Q: The target is a tetratricopeptide repeat-containing protein from Aeromonas.

Target sequence: MASRFWKRQTRLGNRRFALGDHAGALTCYQQALWSAEQQVMIWPEPDEAVAALVVTYHNLADLLLCLSLPERAAEHLCSAQQRLLTLLGDPQQPSRLKEAALSHLSCCRVELLRFLKEQGPNPAVEQALCQGCPFHPTLH

Starting nanobody, numbered sequentially along the chain: QVQLVESGGALVQPGGSLRLSCAASGFTVFFARVRWYRQAPGKEREWVAGMRFSRGVTSYEDSVKGRFTISRDDARNTVYLQMNSLKPEDTAVYYCNVLFMRDYWGQGTQVTVSS

Computed backbone of the complex, before any changes:
């Protein structure tokens, strides 16, 4: 139930993005982000709950890059990582959710590195890469 | 339990085409970063193509751009690699890789390009 709304808004956003309806895509992704945040504690699979957060931040960043707003895109990429770090640092969160957050840091790092390669230097992205690396999520 | 099963590898002539499949179970490919790697005999495993999460943004290693296409079918939970204009240097074991919580790997499928 809870995941159906997130998936619907994400698919609708993706379709609107592909058709060039960027305002419509933005609305859909913002609704998807709100949904992922409201459901993070109640989503049946913690890995999917965290993935929904990360995917939505990254979809927003992609849209903003398409709109030639790289600073705003960088903000969303950094926010994805910060959100996971906040989950990891909260002693009130279930351990399965914190494990999912830890595992998804590598996805956040990949997108931050890609941003630097494609868009050039960005101090906020560089700082985020320093903060998120020490666990080394690429070790699998 | 996550499982990835590749299929479609074969012997093919130079200039030929193949379509590799990677059937996933235990998670939804919609959430995952999906990648193809290959490993030729005596060489290191190398990245070939990738597809980001739900939006499906694709990227390719330079030597395969314009020849290979990564795609997915969310209804079948399956990822594909369409390989056209195959060359002998494309001969390798091709691996499906999924990054969801950690890296998951399939067993690989052999592609041989030989005249």
């Amino acid at each position: 139930m809870a995941s159906r709304f997130w998936k619907r808004q994400t698919r609708l956003g993706n379709r609107r993005f592909a058709l060039g309806d960027h305002a419509g895509a933005l609305t859909c992704y913002q609704q998807a982000l709100w949904s992922a945040e409201q459901q993070v504690m109640i989503w049946p699979e913690p890995d999917e709950a965290v993935a929904a957060l990360v995917v939505t931040y990254h979809n927003l960043a992609d849209l903003l890059l398409c709109l030639s707003l790289p600073e705003r895109a960088a903000e969303h990429l950094c926010s994805a990582q910060q959100r996971l770090l906040t989950l990891l640092g909260d002693p009130q969160q279930p351990s399965r959710l914190k494990e999912a957050a830890l595992s998804h840091l590598s996805c956040c790092r990949v997108e931050l590195l890609r941003f630097l390669k494609e868009q050039g230097p960005n101090p906020a992205v560089e700082q985020a890469l320093c903060q998120g690396c020490p666990f080394h999520p690429t070790l699998h | 339990q996550v499982q990835l099963v590749e299929s479609g590898g074969a012997l093919v002539q130079p200039g030929g085409s193949l379509r590799l499949s990677c059937a996933a179970s235990g998670f939804t490919v919609f959430f995952a970063r999906v990648r193809w790697y290959r490993q030729a005999p005596g060489k290191e495993r190398e990245w070939v193509a990738g597809m980001r999460f739900s939006r499906g943004v694709t990227s390719y290693e330079d030597s395969v751009k314009g020849r290979f296409t990564i795609s997915r079918d969310d209804a079948r939970n399956t990822v594909y690699l369409q390989m056209n204009s195959l060359k002998p240097e494309d001969t390798a074991v091709y691996y499906c890789n999924v990054l969801f919580m950690r890296d998951y790997w399939g067993q690989g499928t052999q592609v041989t390009v030989s005249s």

A: Every structure here is computed, and every verdict on binding comes from a prediction rather than a measurement.

Q: What do the binder mutations S59->D, F100->Y and M101->T do?

A: Together they outperform the start in silico and become the baseline. In CDR3, Y100 rests on target A51, whereas phenylalanine lay against D47 and E48 and made a backbone hydrogen bond to H104. T101 gives up methionine's contact with target D47, sits against S103 and H104, and bonds backbone to backbone with C107. Binder D59, in CDR2, has no lasting partner. The pose shifts, adding a salt bridge from binder R33 to target D62, and no single mutation can take the credit.

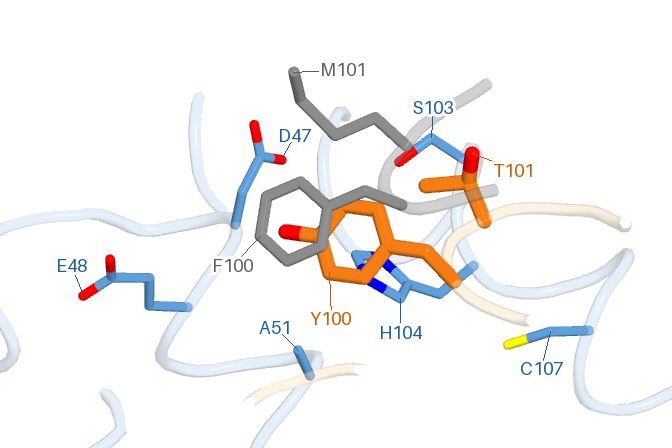
M101->T and F100->Y near D47, A51, H104 and C107, with old side chains gray, new ones orange and target residues blue. Here and below, any dashes link polar atoms that lie close in one sampled model; only those that persist from model to model count as bonds in the text.

Q: Next, what about V57->W, Y100->L and D103->Q?

A: Predicted binding is much weaker, and no reliable pose emerges. Binder V57 lay against target F17, Y100 against A51, and D103 only grazed V110. Tryptophan may crowd F17, or leucine may replace the ring poorly; this step cannot separate them.

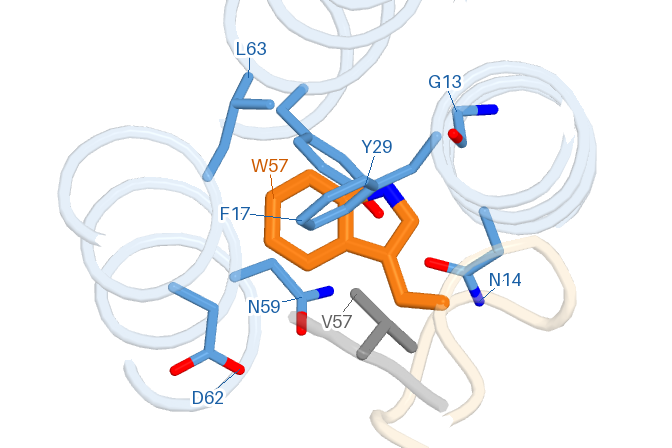
V57->W overlaid on the earlier pose, near target N14, F17 and Y29.

Q: How does F30->Y fare, in CDR1?

A: The calculation disfavors it. F30 lies along target W6, K7, T10 and R11. Tyrosine loses T10, and the salt bridge from binder framework residue D74 to target R11 disappears. The added hydroxyl perhaps displaces a closely fitted ring.

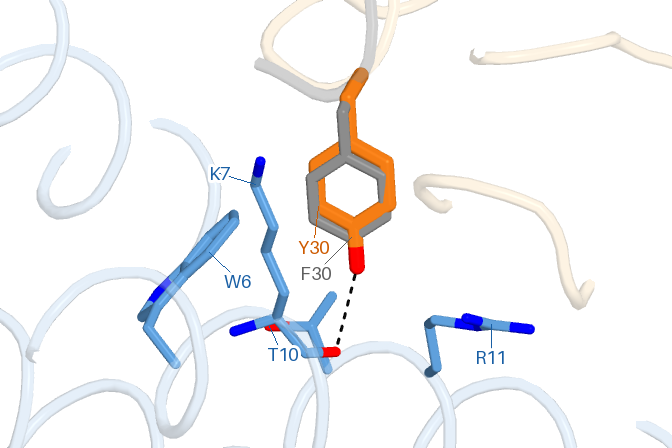
F30->Y beside target W6, K7, T10 and R11.

Q: And F31->V with R35->T and R52->Y?

A: That set underperforms badly in silico, leaving the placement uncertain. Binder F31 covered a broad target patch of W6, K7, W43, E48, A51 and A52, while R35 and R52 merely sat near R114. Valine is probably too small for that patch, though it is not tested alone.

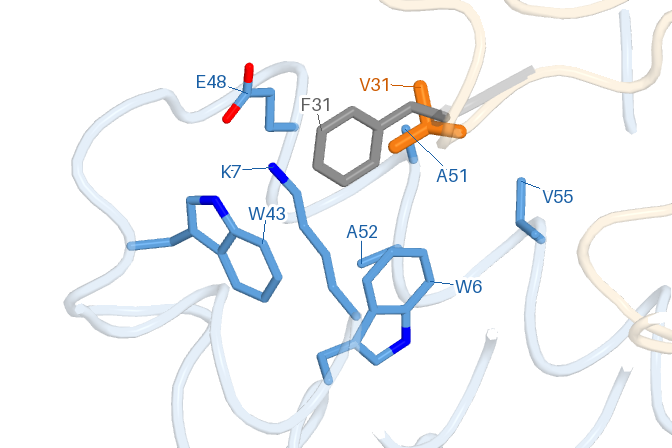
F31->V overlaid on the earlier pose, among target W6, W43, A51 and A52.

Q: What comes of R35->D, V57->L and Y100->R?

A: They are strongly disfavored by the calculation, which finds no dependable pose. Aspartate at binder position 35 should remove a repulsion with target R114, but any benefit is hidden. The other mutations alter the side chains touching target F17 and A51, and arginine may be a poor partner for the small, nonpolar alanine.

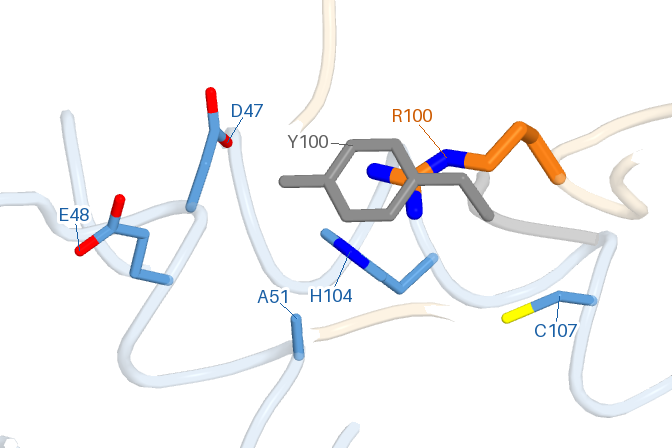
Y100->R overlaid on the earlier pose, near target D47, E48 and A51.

Q: What does R52->Y do by itself?

A: Predicted binding is weaker. Both arginine and tyrosine at this CDR2 position only brush target R114, so the contacts do not explain the drop.

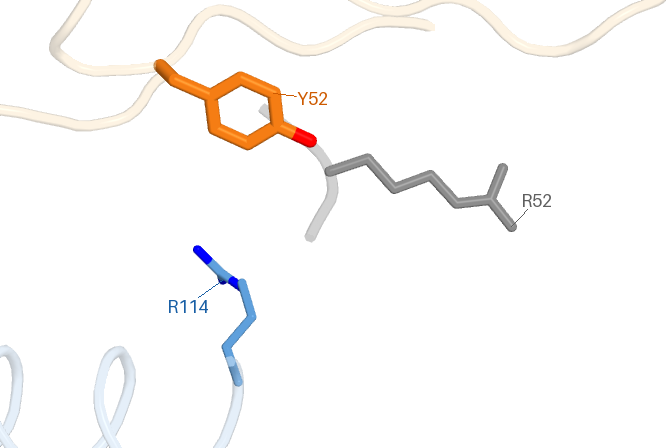
R52->Y near target R114, with the old binder overlaid on the new pose.

Q: And Y100->L by itself?

A: It underperforms by a wide margin in silico. With the ring on target A51 replaced, the binder has no convincing placement. Leucine is hydrophobic too, so the flat shape or reach of an aromatic side chain probably matters. This mutation could account for the earlier result with V57->W and D103->Q.

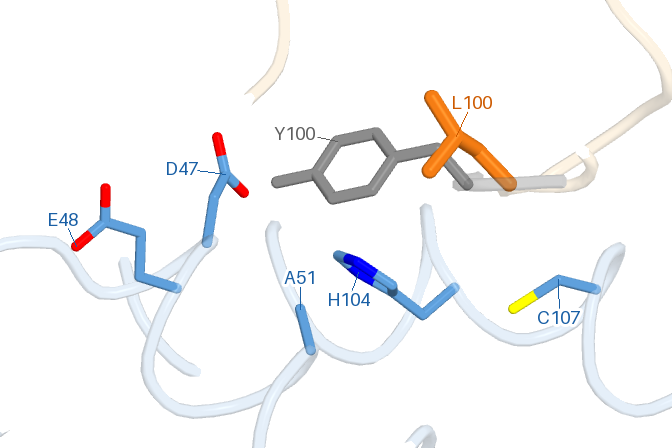
Y100->L overlaid on the earlier pose, near target D47, A51 and H104.

Q: Suppose R52->K and G56->I accompany Y100->L?

A: Predicted binding is again far weaker, without a settled pose. Binder R52 had only slight contact with target R114, and G56 with F17 and D62. Leucine at 100 is damaging enough alone, so little can be learned about the CDR2 mutations.

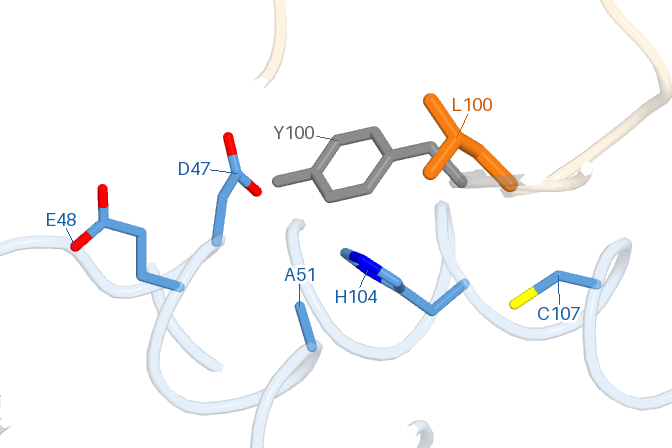
Y100->L overlaid on the earlier pose, beside target E48, A51 and C107.

Q: How do T28->S, R35->K and T101->S compare?

A: The calculation strongly favors them, and they form the new baseline. Binder S28 drops threonine's hydrogen bond to target E48, and K35 remains near the like-charged R114. S101 loses target S103 but keeps H104 and the backbone bond to C107. Binder Y100 now also packs against target D47, donating a hydrogen bond to it. A smaller residue at 101 may let CDR3 settle, but the gain belongs to the set.

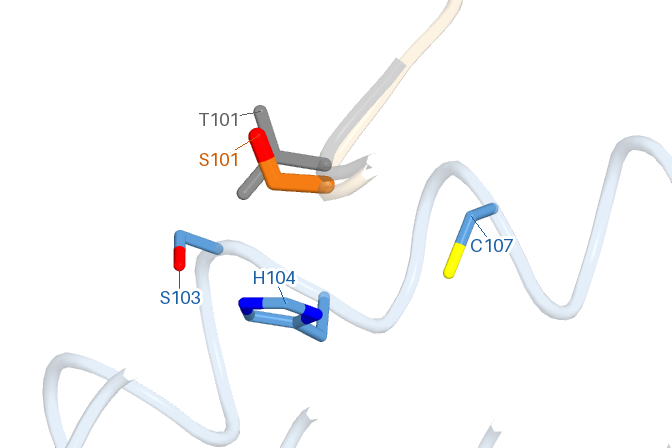
T101->S beside target S103, H104 and C107.

Q: What happens with F53->L, Y100->F and R102->P?

A: In silico they underperform severely, and the pose becomes unreliable. Binder F53 lightly touched target N14 and N59, and R102 skimmed S106 and C107. Phenylalanine at 100 cannot make tyrosine's hydrogen bond to target D47, and proline may distort CDR3. The starting design docked with F100, so the missing hydroxyl may not be the whole explanation.

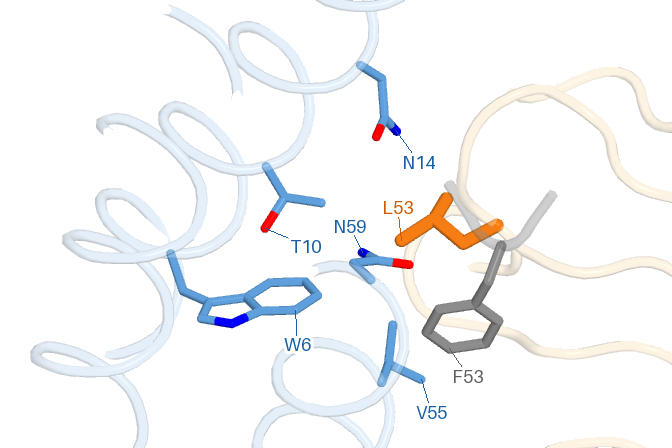
F53->L near target T10, N14, V55 and N59.

Q: What about F31->H, F53->M and S101->M?

A: Predicted binding is much weaker. Binder H31 retains only target W6 and A51 from phenylalanine's patch, and M53 finds no steady partner. M101 trades target H104 and the C107 backbone bond for D47. The pose shifts, and although binder R52 gains a salt bridge to target E111, V57 leaves F17 and L99 leaves C107. The loss of nonpolar packing plausibly outweighs the new charge pair.

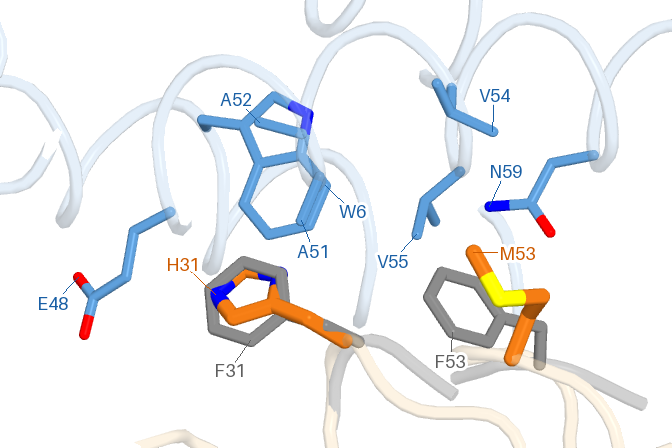
F31->H and F53->M near target W6, A51, V55 and N59.

Q: And V57->I, Y100->F and S101->L?

A: These are heavily disfavored by the calculation, with no trustworthy pose. Binder V57 sat on target F17 and A18. The CDR3 mutations remove the hydroxyl that bonds to target D47 and add bulk beside H104 and C107. Any of these changes could be responsible.

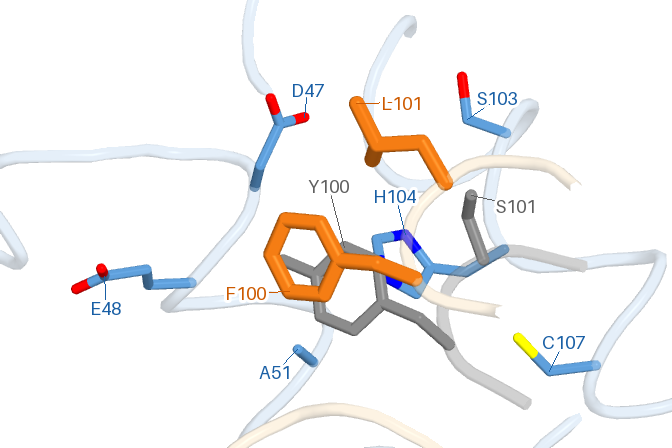
Y100->F and S101->L near target D47, H104 and C107.

Q: What does F31->Y do alone?

A: Predicted binding is essentially unchanged, so the baseline keeps F31. Tyrosine preserves packing on target W6, E48, A51 and A52, loses K7, and hydrogen bonds to W43 instead of packing on it. The site appears to accept a hydroxyl on the same ring.

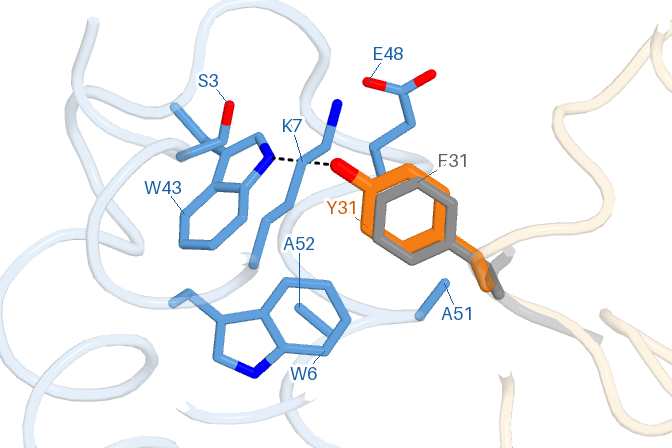
F31->Y among target W6, W43, E48, A51 and A52.

Q: How about L99->Y, in CDR3?

A: It greatly underperforms the baseline in silico. Leucine fits against target C107, V110 and E111. Tyrosine makes hydrogen bonds at S106 and C107 but abandons V110 and E111. Elsewhere, the binder loses F31's contact with target W43, R33's salt bridge to D62 and V57's packing on F17. The larger ring seems to disturb the whole fit.

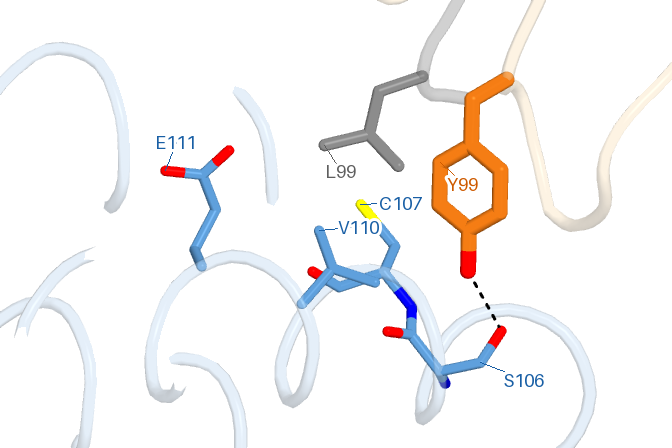
L99->Y beside target S106, C107, V110 and E111.

Q: What is the effect of R55->N, in CDR2?

A: Predicted binding is stronger, and this becomes the baseline. Arginine hardly reached target N14, whereas asparagine packs against F17 and N59 and hydrogen bonds to N59 and D62. Its short amide, both donor and acceptor, appears to suit this polar spot. As the pose shifts, binder R52 gains target H58 and a salt bridge to E111, and R33 packs against R114. In exchange, binder F30 loses target K7 and R11, and F31 loses W43.

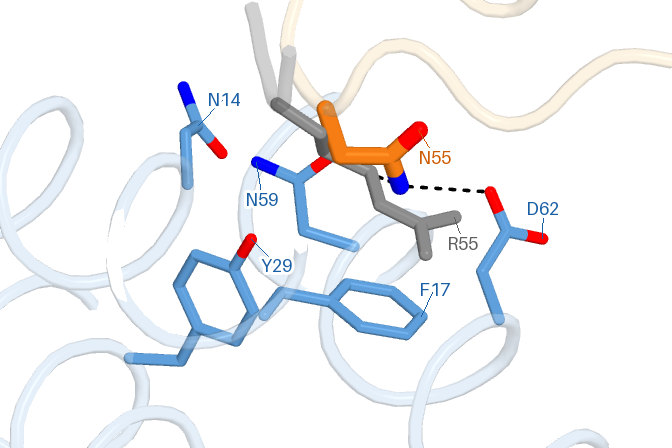
R55->N near target N14, F17, N59 and D62.

Q: What follows from S28->T, R33->K and S101->M?

A: The calculation disfavors the combination. Binder position 28 has no stable contact either way. K33 keeps the salt bridge to target E111 but not arginine's packing on R114, while M101 keeps serine's contacts and adds D47. Binder Y100 loses its hydrogen bond to target D47, S54 its side-chain bond to N14, and N55 its contact with F17. Methionine may compete with Y100 for room, though lysine could contribute too.

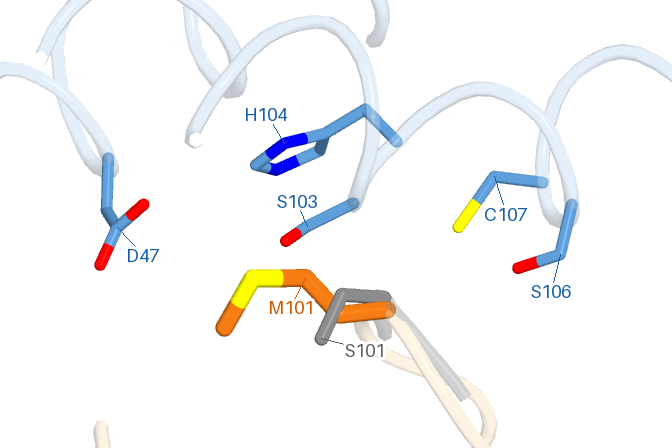
S101->M near target D47, S103, H104 and S106.

Q: And F30->Y, F31->I and R33->D?

A: Predicted binding is far weaker, and no credible pose remains. Binder F30 and F31 shared target W6, with F31 also covering E48, A51, A52 and V55. Isoleucine removes the ring at 31, and aspartate puts a negative charge where R33 paired with target E111. Both are plausible causes, and F30->Y was already disfavored on an earlier baseline.

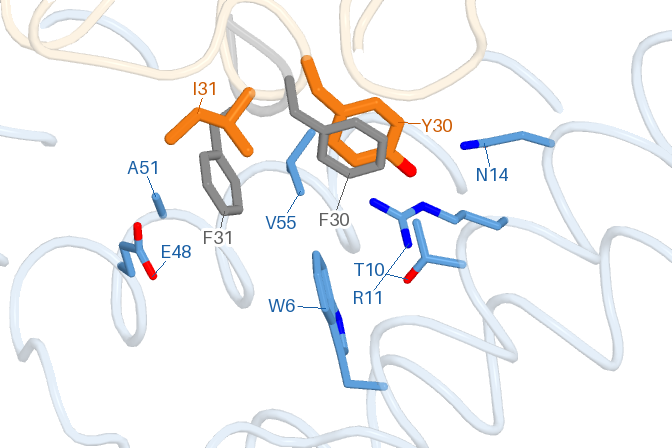
F31->I and F30->Y overlaid on the earlier pose, near target W6, T10 and A51.

Q: What about S28->T on its own?

A: It performs about the same in silico, and S28 stays. Neither side chain holds a contact with the target. This suggests that R33->K, S101->M or both caused the drop when they accompanied it.

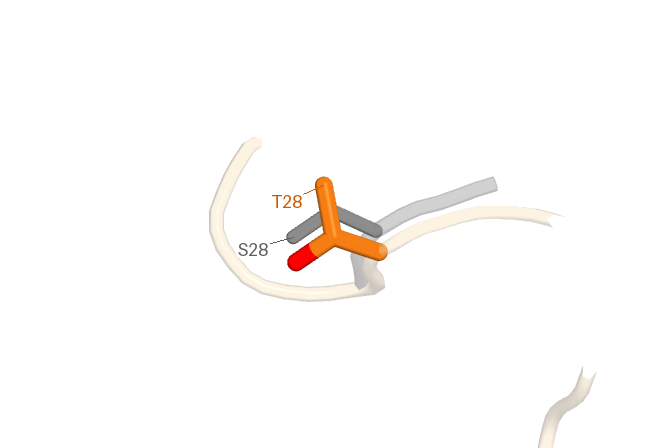
S28->T, with no target residue close enough to be drawn.

Q: Which design is best overall?

A: The baseline established by R55->N, which also carries T28->S, R35->K, S59->D, F100->Y and M101->S relative to the start. Its predicted binding is much stronger than the starting design's, with a confidently modelled interface.

Final sequence: QVQLVESGGALVQPGGSLRLSCAASGFSVFFARVKWYRQAPGKEREWVAGMRFSNGVTDYEDSVKGRFTISRDDARNTVYLQMNSLKPEDTAVYYCNVLYSRDYWGQGTQVTVSS

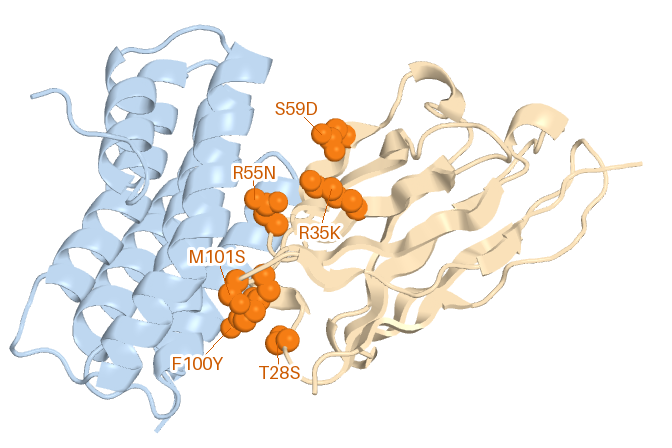
The final complex, with the target pale blue, the binder pale orange and side chains differing from the start as orange spheres.

Q: What does this target want from a binder?

A: The predictions favor aromatic rings against its helices: phenylalanine at binder position 30 on target W6 and T10, phenylalanine or tyrosine at 31 by W6, A51 and A52, and tyrosine at 100 by D47, A51 and H104. Beside that last ring, they favor leucine at 99 on target C107 and V110. The best design also has a small serine at 101, although its contribution is never isolated.

In CDR2, they favor asparagine at 55, bonding to target N59 and D62, flanked by binder S54 on target N14 and N59, and V57 on F17. Complementary charges complete the modelled interface: binder R33 and R52 meet target E111, R52 also meets D62, and binder D59 and D74 pair with target R114 and R11, respectively. Position 28 accepts serine or threonine.

The clearest things to avoid are leucine at 100 and tyrosine at 30, 52 or 99, each disfavored alone. Smaller side chains at 31, bulky ones at 101 and replacements for R33 also look unfavorable in the predictions, though only in combination with other mutations.